User: My starting design is an antibody Fv against the UPF0146 protein PF0123 from Pyrococcus furiosus.

Target: MEALAELIKRKVPNEGLIIEVGVGFYLKVAKKLKEYGFNVVVVDINQEAVKNAIKERIPGFVDDVFNPNLKIYLKARAIYSIRPNPEIMMALLTLAKKVKVPLYIVPLSGDVPPREMKLINYKGISVYVWEP

Starting design: VH: EVQLVESGGGLVQPGGSLRLSCAASGFTFSDFRMNWVRQAPGKGLEWVGQIRNKANSYTTHYAESVKGRFTISRDDSKNSLYLQMNSLKTEDTAVYYCARADLGSYSLDYWGQGTTVTVSS VL: DIVMTQTPLSLSVTPGQPASISCKSSQSIGPVLSPLFFNWVLQKPGQSPQRLIYEAQFPASGVPDRFSGSGSGTDFTLKISRVEAEDVGVYYCMQRDDRYTFGQGTKLEIK

Co-folded model of the target and the binder:
């Protein structure tokens, strides 16, 4: 999964805001992006996941991707999500289009992302990308 | 251990010039944005300016009070930050601190001990 | 430029009592994201400044948990739950957009 952080670093401006949606308790990509010099914010509906990120010095918001606070995303340079369920993948694409921000998804094995997203194979992982 | 050591302070007449240096050690200097902050005697902190890293094209930003008179530069091969101060005024009298901007947050996480500049007739 | 205004400018506290310092910015750095740009700095007597709180709420390494930060928009607060003698110094808020700006400082003293 750290290859996702490398791909984002290659495609996104050297500084700026990157938002992980559905962070859960897996912080390695967010931490790697912070090491690269990005501002990183995490979002999850689960309050405990957000509290865990804050304990690890990563700012976060409790928010519902199906009814999002769009102000969170208006300065973002990229949105990414790791292994979202299929309903969340569709909500992420809707969000990304609404705020006009590039979206990077690493799906669960066997799940098919929305057809509008393009596959990039990068260092052994499949990343689906949508760009405005 | 991160260390920042300022040097080059001294007494200078109004209208004169002075060049400050900051020697950095204990971290990969070329990855970090670097700042100058000053403190006039008995006064608060005043940000002077910043130089970004190579990845951000070494761009510079200055407080309005010093713009056009001060120039920040760096030499990544020498782990060194510089402040060239021209057309000095008595109000430039201060302790000058070198400060590192942290990755991600860009807060000022490490500060030097400072070097004193006195601008006086 | 964004002006950072601290209140109070001087604070005298009995050891063991709480303290609170307010900082207001002249304009919002961003409606939801303003905490990312906001920091607290402490200068103890005779020392260089040191980072205290970054991104409004995160204590720097080695900062005791009696220190906490909060705020959003234009209004930010630093709290010390129980002041100790070692907390004496001048507290500065600051913002770190393209141009960094500091508040005037709040001098904390022990009664």
């Amino acid at each position: 999964m750290e290859a996702l952080a490398e791909l984002i670093k290659r495609k996104v401006p050297n500084e700026g805001l990157i938002i992980e949606v559905g962070v859960g308790f897996y912080l390695k990509v967010a931490k790697k992006l912070k090491e690269y010099g990005f501002n990183v914010v995490v979002v999850d509906i689960n309050q405990e996941a957000v509290k865990n990120a804050i304990k690890e010095r990563i700012p976060g918001f409790v928010d519902d991707v199906f009814n999002p606070n769009l102000k969170i995303y208006l300065k973002a340079r990229a949105i990414y999500s790791i292994r979202p369920n299929p309903e969340i993948m569709m909500a992420l694409l809707t969000l990304a289009k609404k705020v006009k921000v590039p979206l990077y998804i690493v799906p669960l094995s066997g799940d098919v992302p929305p057809r509008e997203m393009k596959l990039i194979n990068y260092k052994g992982i499949s990343v689906y990308v949508w760009e405005p | 251990e991160v260390q920042l050591v300022e040097s080059g302070g001294g007494l200078v007449q109004p209208g004169g010039s002075l060049r400050l240096s900051c020697a950095a050690s204990g971290f990969t200097f070329s990855d970090f944005r670097m700042n100058w902050v000053r403190q006039a005697p008995g006064k608060g902190l005043e940000w002077v300016g910043q130089i970004r890293n190579k990845a951000n094209s070494y761009t510079t930003h200055y407080a309005e009070s010093v713009k056009g008179r001060f120039t920040i530069s760096r030499d990544d091969s020498k782990n060194s930050l510089y402040l060239q101060m021209n057309s000095l005024k008595t109000e430039d009298t201060a302790v000058y601190y070198c400060a590192r901007a942290d990755l991600g947050s860009y807060s000022l996480d490490y500060w030097g001990q400072g070097t004193t500049v006195t601008v006086s007739s | 430029d964004i002006v950072m205004t601290q209140t109070p400018l001087s604070l005298s506290v009995t050891p063991g009592q709480p303290a609170s310092i307010s900082c207001k910015s002249s304009q919002s750095i961003g409606p939801v994201l303003s905490p990312l740009f906001f920091n607290w700095v402490l200068q103890k007597p005779g020392q260089s400044p040191q980072r205290l709180i970054y991104e409004a709420q995160f204590p720097a390494s080695g900062v005791p948990d009696r220190f906490s930060g909060s705020g959003s928009g234009t209004d930010f607060t630093l709290k010390i739950s129980r002041v100790e003698a070692e907390d004496v110094g001048v507290y500065y808020c600051m913002q770190r957009d393209d141009r960094y700006t500091f508040g005037q400082g709040t001098k904390l003293e022990i009664k």

How does it sit?

Reply: The structures, and whether each edit helps or hurts binding, are computed predictions that no measurement has confirmed. Numbering is sequential along each chain.

The heavy chain makes polar contacts. Its Arg33 and Arg52 form salt bridges with target Glu15, while its Gly104 and Tyr106 hydrogen-bond to target Asn39 and Gly37. The light chain is more hydrophobic. Its Val32 and Leu33 rest on target Phe61, its Leu36 covers target Val41 and Pro59, and its Phe58 lies against target Ile54, Arg57, Ile58 and Pro59.

User: What happens with light-chain Gly30 to Asn, Phe37 to Tyr and Gln57 to Met?

Reply: This design scores above the start and becomes the reference, the best so far, on which new edits are made. In CDR-L1, Asn30 hydrogen-bonds to the backbone of target Lys71, where glycine had no stable contact, and light-chain Leu33 gains target Ile72. Light-chain Tyr37 has no lasting contact and Met57 only grazes target Ile54, like their predecessors. Asn30 is a plausible contributor, but no edit is isolated.

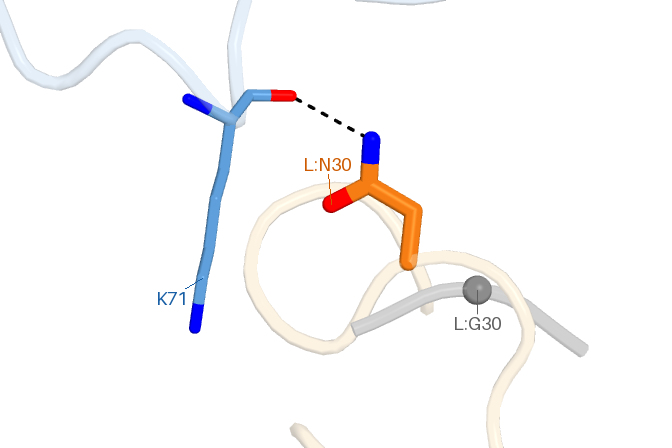
Light-chain Gly30 to Asn beside target Lys71, with the old residue gray, the new one orange and the target blue. Only one of the repeated predictions is pictured each time, with dashes for its possible hydrogen bonds; some don't hold up in repeat predictions, and the text doesn't count them.

User: And heavy-chain Arg33 to Asn, Arg52 to Ala and Ser105 to Gly?

Reply: It scores far below the reference, with no reliable placement on the target. In the reference, heavy-chain Arg33 pairs with target Glu15, Arg52 has no stable partner, and Ser105 only brushes target Asn39. Shortening both arginines may leave Glu15 poorly held, though the glycine could also loosen CDR-H3.

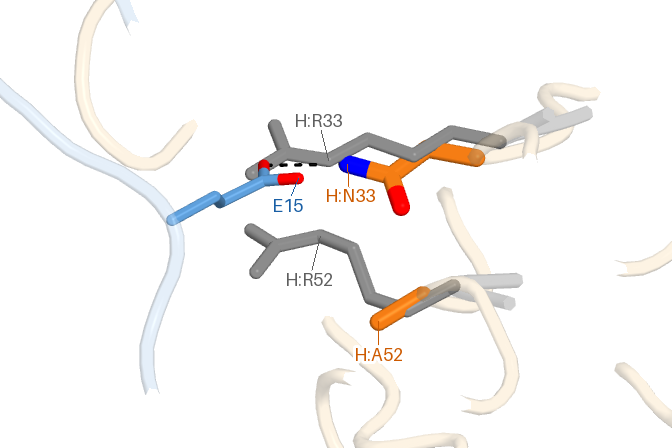
Heavy-chain Arg33 to Asn and Arg52 to Ala, with target Glu15.

User: What about heavy-chain Arg52 to Glu alone?

Reply: That scores below the reference. Neither residue holds a steady contact, but this CDR-H2 position reaches target Glu15 in the starting design, so repulsion between like charges is a reasonable inference. Other contacts shift too: light-chain Asp97 gains a salt bridge with target Lys75, while light-chain Pro59 loses its backbone hydrogen bond to target Arg57.

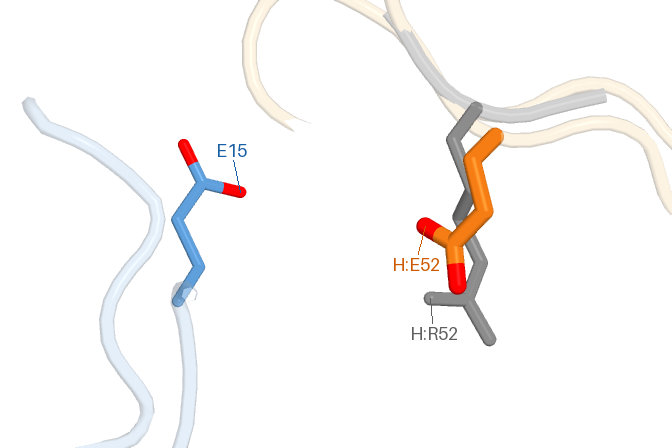
Heavy-chain Arg52 to Glu, with target Glu15.

User: How about heavy-chain Leu103 to Tyr, with light-chain Leu36 to Thr and Tyr54 to Val?

Reply: The design scores far below the reference. Heavy-chain Tyr103 keeps leucine's contact with target Gly37 and adds others, including hydrogen bonds to target Asn14. However, light-chain Thr36 trades target Val41 for Phe61, framework Val54 loses a faint touch on target Arg57, and heavy-chain Tyr106 loses its hydrogen bond. A small polar threonine may suit the hydrophobic patch poorly, although the edits cannot be separated.

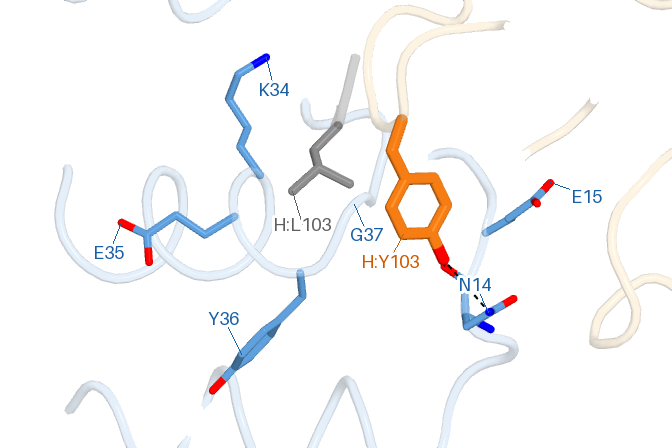
Heavy-chain Leu103 to Tyr, with target Asn14, Glu15, Tyr36 and Gly37.

User: Suppose the edits are heavy-chain Arg33 to His, with light-chain Val32 to Tyr and Leu36 to Glu?

Reply: This scores far below the reference, and its pose is uncertain. It gives up the arginine's salt bridge to target Glu15 and enlarges a valine that fits against target Phe61, Lys71 and Ile72. It also puts a charge where leucine covers target Val41 and Pro59. Burying a carboxylate is generally costly, but any of these edits could contribute.

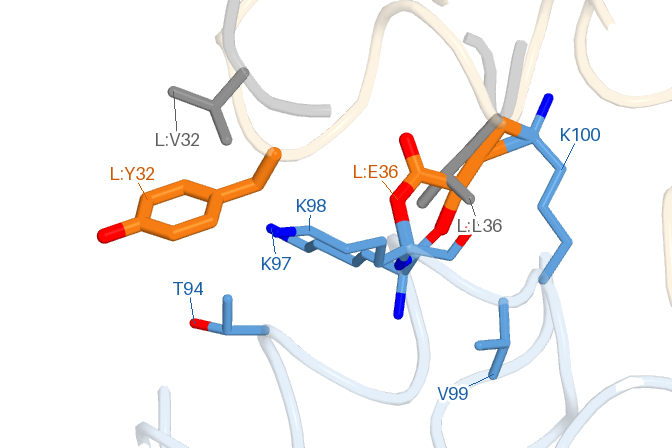
Light-chain Leu36 to Glu and Val32 to Tyr, with the old binder overlaid on the new pose near target Thr94, Lys97 and Lys98.

User: What does light-chain Glu55 to Met do?

Reply: It scores about level with the reference and is not kept. This CDR-L2 position exchanges a hydrogen bond to target Asn39 for packing against target Pro59, while heavy-chain Gly104 and Tyr106 lose their hydrogen bonds. The new nonpolar contact may roughly offset the losses.

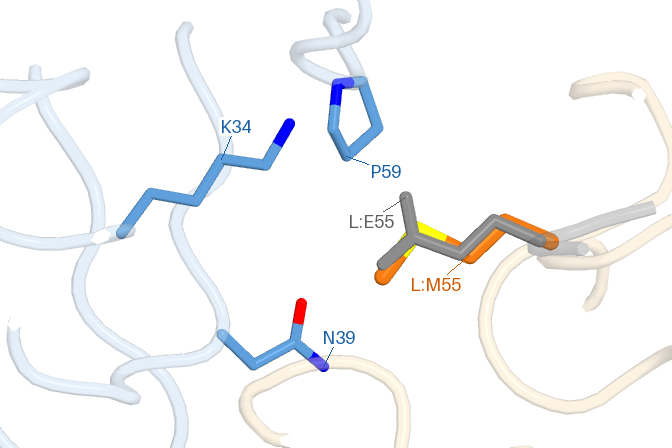
Light-chain Glu55 to Met, with target Lys34, Asn39 and Pro59.

User: And heavy-chain Gly104 to Ser, with light-chain Val32 to Ser and Leu36 to Phe?

Reply: That design scores far below the reference and has no dependable pose. Heavy-chain Gly104 bonds to target Asn39 through its backbone, where a side chain may not fit. In the light chain, Ser32 offers target Phe61 less hydrophobic surface, and Phe36 may be too bulky for leucine's place. These remain guesses from the old contacts.

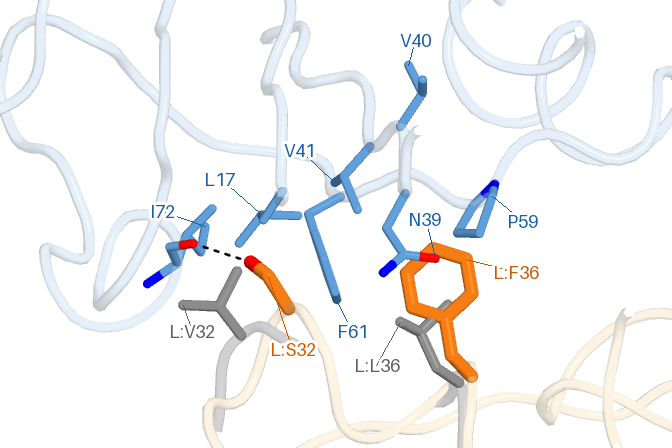
Light-chain Val32 to Ser and Leu36 to Phe, with the old binder overlaid on the new pose near target Val41, Pro59 and Phe61.

User: What about heavy-chain Ala55 to Pro, with light-chain Pro31 to Asp and Pro35 to Phe?

Reply: It scores slightly above the reference and replaces it, so all three edits carry forward. Light-chain Asp31 forms a salt bridge with target Lys71, which proline only grazed, and light-chain Phe35 reaches target Pro59 from a previously unengaged position. Heavy-chain Pro55 merely skims target Pro13 and Asn14, whereas alanine sat against Asn14. The added charge pairing and packing may explain the small gain.

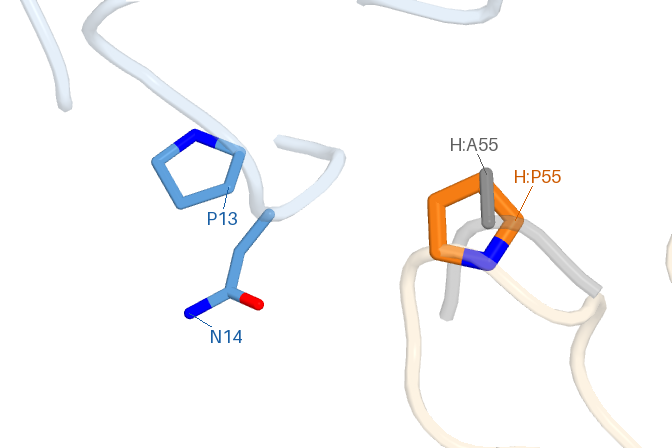
Heavy-chain Ala55 to Pro, with target Pro13 and Asn14.

User: How does heavy-chain Asn56 to Arg fare with light-chain Val32 to Ile and Leu33 to Ala?

Reply: The combination scores below the new reference. Heavy-chain Arg56 makes a salt bridge with target Glu15 in place of asparagine's hydrogen bonds to its backbone and side chain. Light-chain Ile32 picks up target Ile72, but Ala33 lets go of it, and the Asp31 salt bridge disappears. The new charge pairing may not repay those losses.

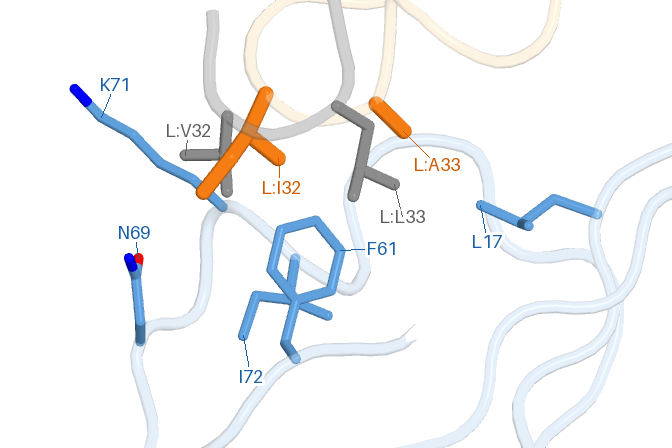
Light-chain Val32 to Ile and Leu33 to Ala, with target Leu17, Phe61, Lys71 and Ile72.

User: And heavy-chain Asn56 to Arg with light-chain Val32 to Ile and Phe35 to Met?

Reply: This also scores below the reference. Heavy-chain Arg56 again swaps hydrogen bonds for a salt bridge, light-chain Ile32 keeps target Phe61 without Lys71, and light-chain Met35 moves from target Pro59 to Phe61. In both designs, heavy-chain Asn53 loses target Glu15 and heavy-chain Leu103 loses target Gly37. That casts suspicion on the shared edits without distinguishing them.

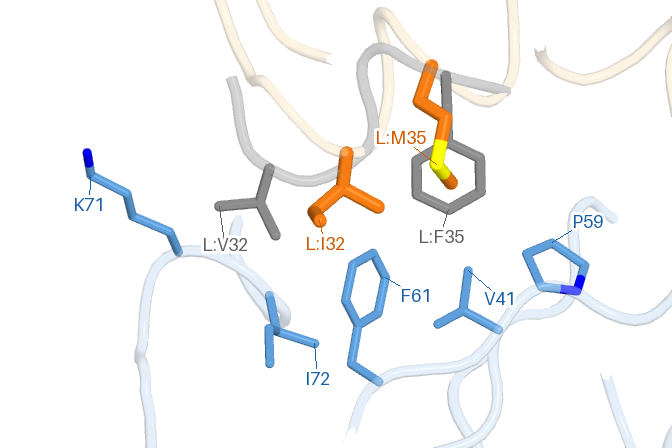
Light-chain Val32 to Ile and Phe35 to Met, with the old binder overlaid on the new pose near target Pro59, Phe61 and Lys71.

User: What comes of heavy-chain Arg33 to Lys, with light-chain Ile29 to Arg and Leu36 to Glu?

Reply: It scores far below the reference and cannot be placed with confidence. Lysine retains the charge that pairs with target Glu15, and light-chain Ile29 only brushes target Lys75. The likeliest problem therefore seems to be glutamate facing nonpolar target Val41 and Pro59, though that edit is not tested alone.

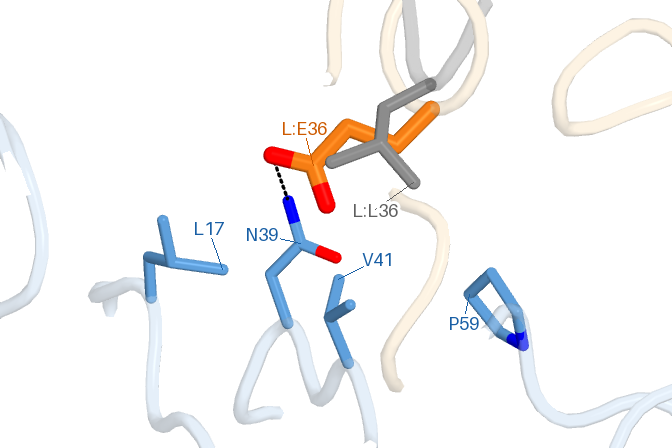
Light-chain Leu36 to Glu, with target Leu17, Asn39, Val41 and Pro59.

User: What about heavy-chain Arg33 to Tyr alone?

Reply: This design scores above the reference and takes its place. The CDR-H1 salt bridge to target Glu15 becomes a hydrogen bond, so a positive charge appears unnecessary here. Tyrosine may present its donor more rigidly than arginine. Still, heavy-chain Asn56 loses some contact with Glu15 and light-chain Asp31 loses its salt bridge, so the contacts do not readily explain the gain.

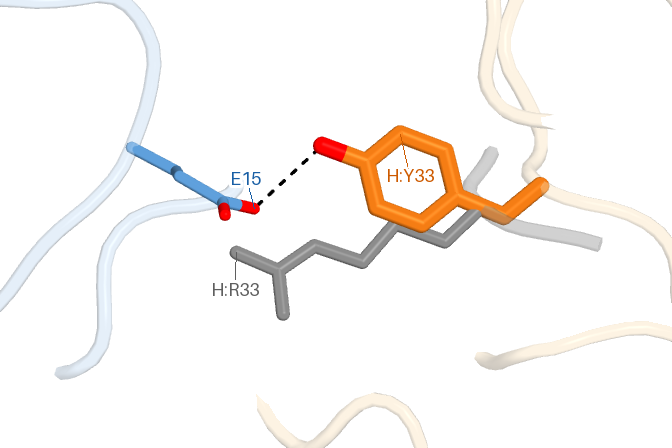
Heavy-chain Arg33 to Tyr, with target Glu15.

User: And heavy-chain Tyr106 to His?

Reply: Histidine scores below the reference. It keeps the hydrogen bond to the backbone of target Gly37 but no longer lies against that residue, and heavy-chain Tyr33 loses its bond to target Glu15. Some light-chain contacts appear, apparently without compensating. The larger ring probably covers the flat surface at the glycine better.

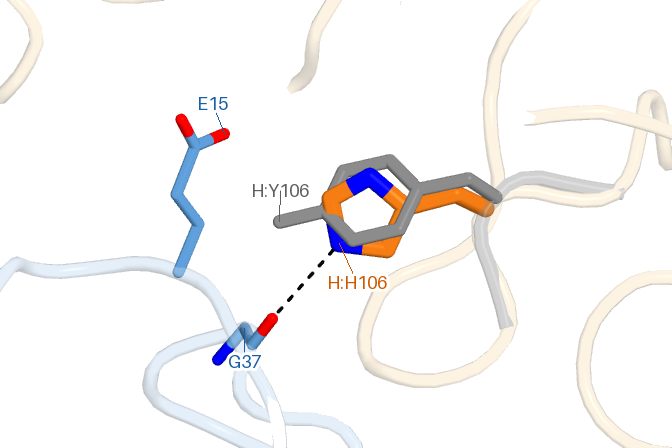
Heavy-chain Tyr106 to His, with target Glu15 and Gly37.

User: How about light-chain Val32 to Glu, Leu36 to Val and Phe58 to Met?

Reply: Together they score far below the reference, leaving no trustworthy pose. Each alters a hydrophobic contact: a charge arrives beside target Phe61, a shorter side chain faces target Val41 and Pro59, and the ring against target Ile54 and Ile58 is gone. Poorer packing is a likely cause, with each edit's share unknown.

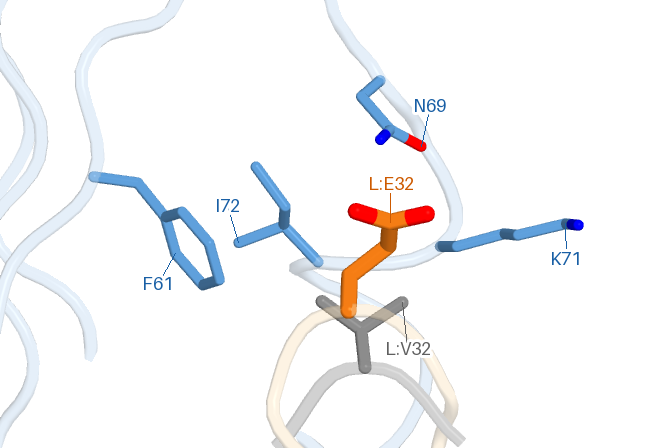
Light-chain Val32 to Glu, with target Phe61, Asn69, Lys71 and Ile72.

User: What happens with heavy-chain Gly104 to Leu, plus light-chain Val32 to Phe and Glu55 to Trp?

Reply: The result scores far below the reference, and the binding mode is unresolved. In the reference, these positions supply a backbone bond to target Asn39, packing against target Phe61 and Lys71, and a salt bridge with target Lys34. Every replacement is much larger, so crowding is plausible.

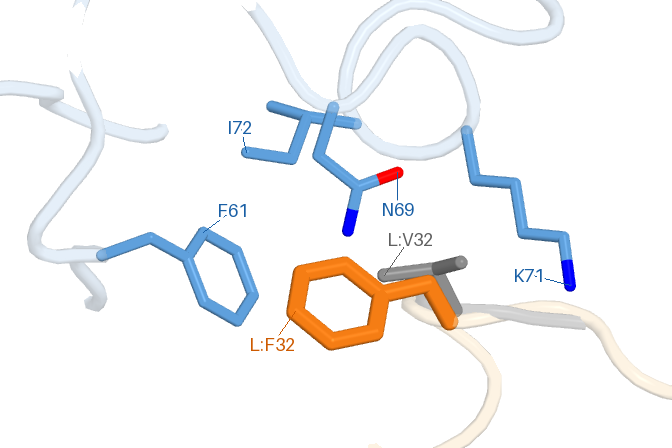
Light-chain Val32 to Phe, with target Phe61, Asn69, Lys71 and Ile72.

User: And light-chain Phe58 to Gln?

Reply: On its own, this edit scores far below the reference, and no convincing pose remains. The CDR-L2 phenylalanine nestles among target Ile54, Arg57, Ile58 and Pro59. A flexible, polar glutamine presumably cannot replace that broad nonpolar face, which suggests that the ring is an anchor.

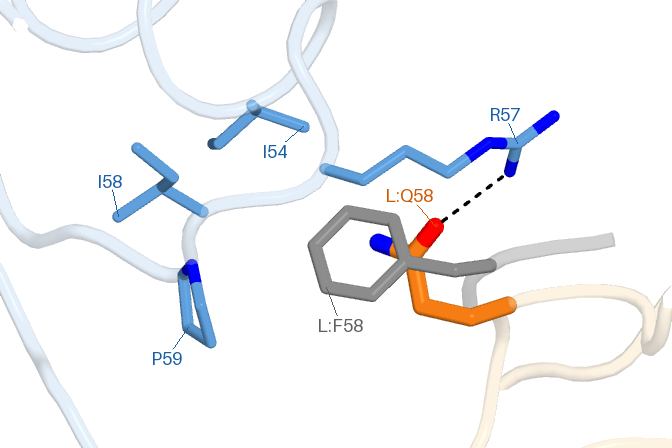
Light-chain Phe58 to Gln, with target Ile54, Arg57, Ile58 and Pro59.

User: Which design is best overall?

Reply: The one that introduces heavy-chain Arg33 to Tyr. It also carries heavy-chain Ala55 to Pro and light-chain Gly30 to Asn, Pro31 to Asp, Pro35 to Phe, Phe37 to Tyr and Gln57 to Met. It scores far above the start, and its interface is predicted with moderate confidence.

Final design: VH: EVQLVESGGGLVQPGGSLRLSCAASGFTFSDFYMNWVRQAPGKGLEWVGQIRNKPNSYTTHYAESVKGRFTISRDDSKNSLYLQMNSLKTEDTAVYYCARADLGSYSLDYWGQGTTVTVSS VL: DIVMTQTPLSLSVTPGQPASISCKSSQSINDVLSFLYFNWVLQKPGQSPQRLIYEAMFPASGVPDRFSGSGSGTDFTLKISRVEAEDVGVYYCMQRDDRYTFGQGTKLEIK

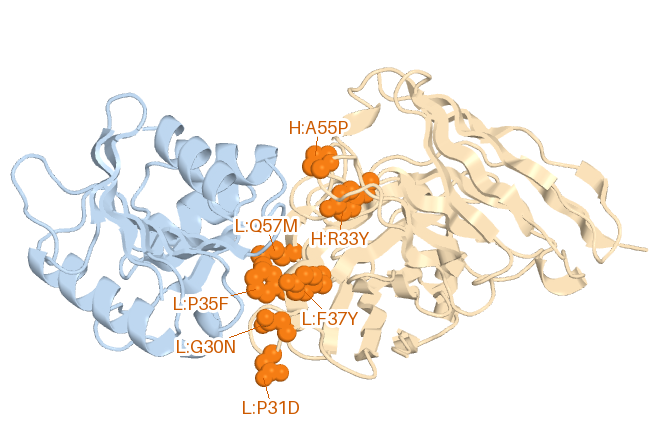
The final complex, with the target pale blue, the binder pale orange and side chains that differ from the start as orange spheres.

User: What does this target want from a binder?

Reply: The predictions favor hydrophobic light-chain cover over target Val41, Pro59, Phe61 and their neighbors. The clearest case is the aromatic ring of light-chain Phe58. Val32, Leu33, Phe35 and Leu36 on that chain complete the patch, although the evidence for them comes from combined edits.

On the heavy chain, they favor Tyr33 hydrogen-bonding to target Glu15 with Arg52 alongside, Gly104 offering its backbone to target Asn39, and Leu103 and Tyr106 covering target Gly37.

They argue against an acid at heavy-chain 52, histidine at heavy-chain 106 and glutamine at light-chain 58. Less certainly, they disfavor arginine at heavy-chain 56, a side chain at heavy-chain 104, and changes in size or polarity at light-chain 32 and 36.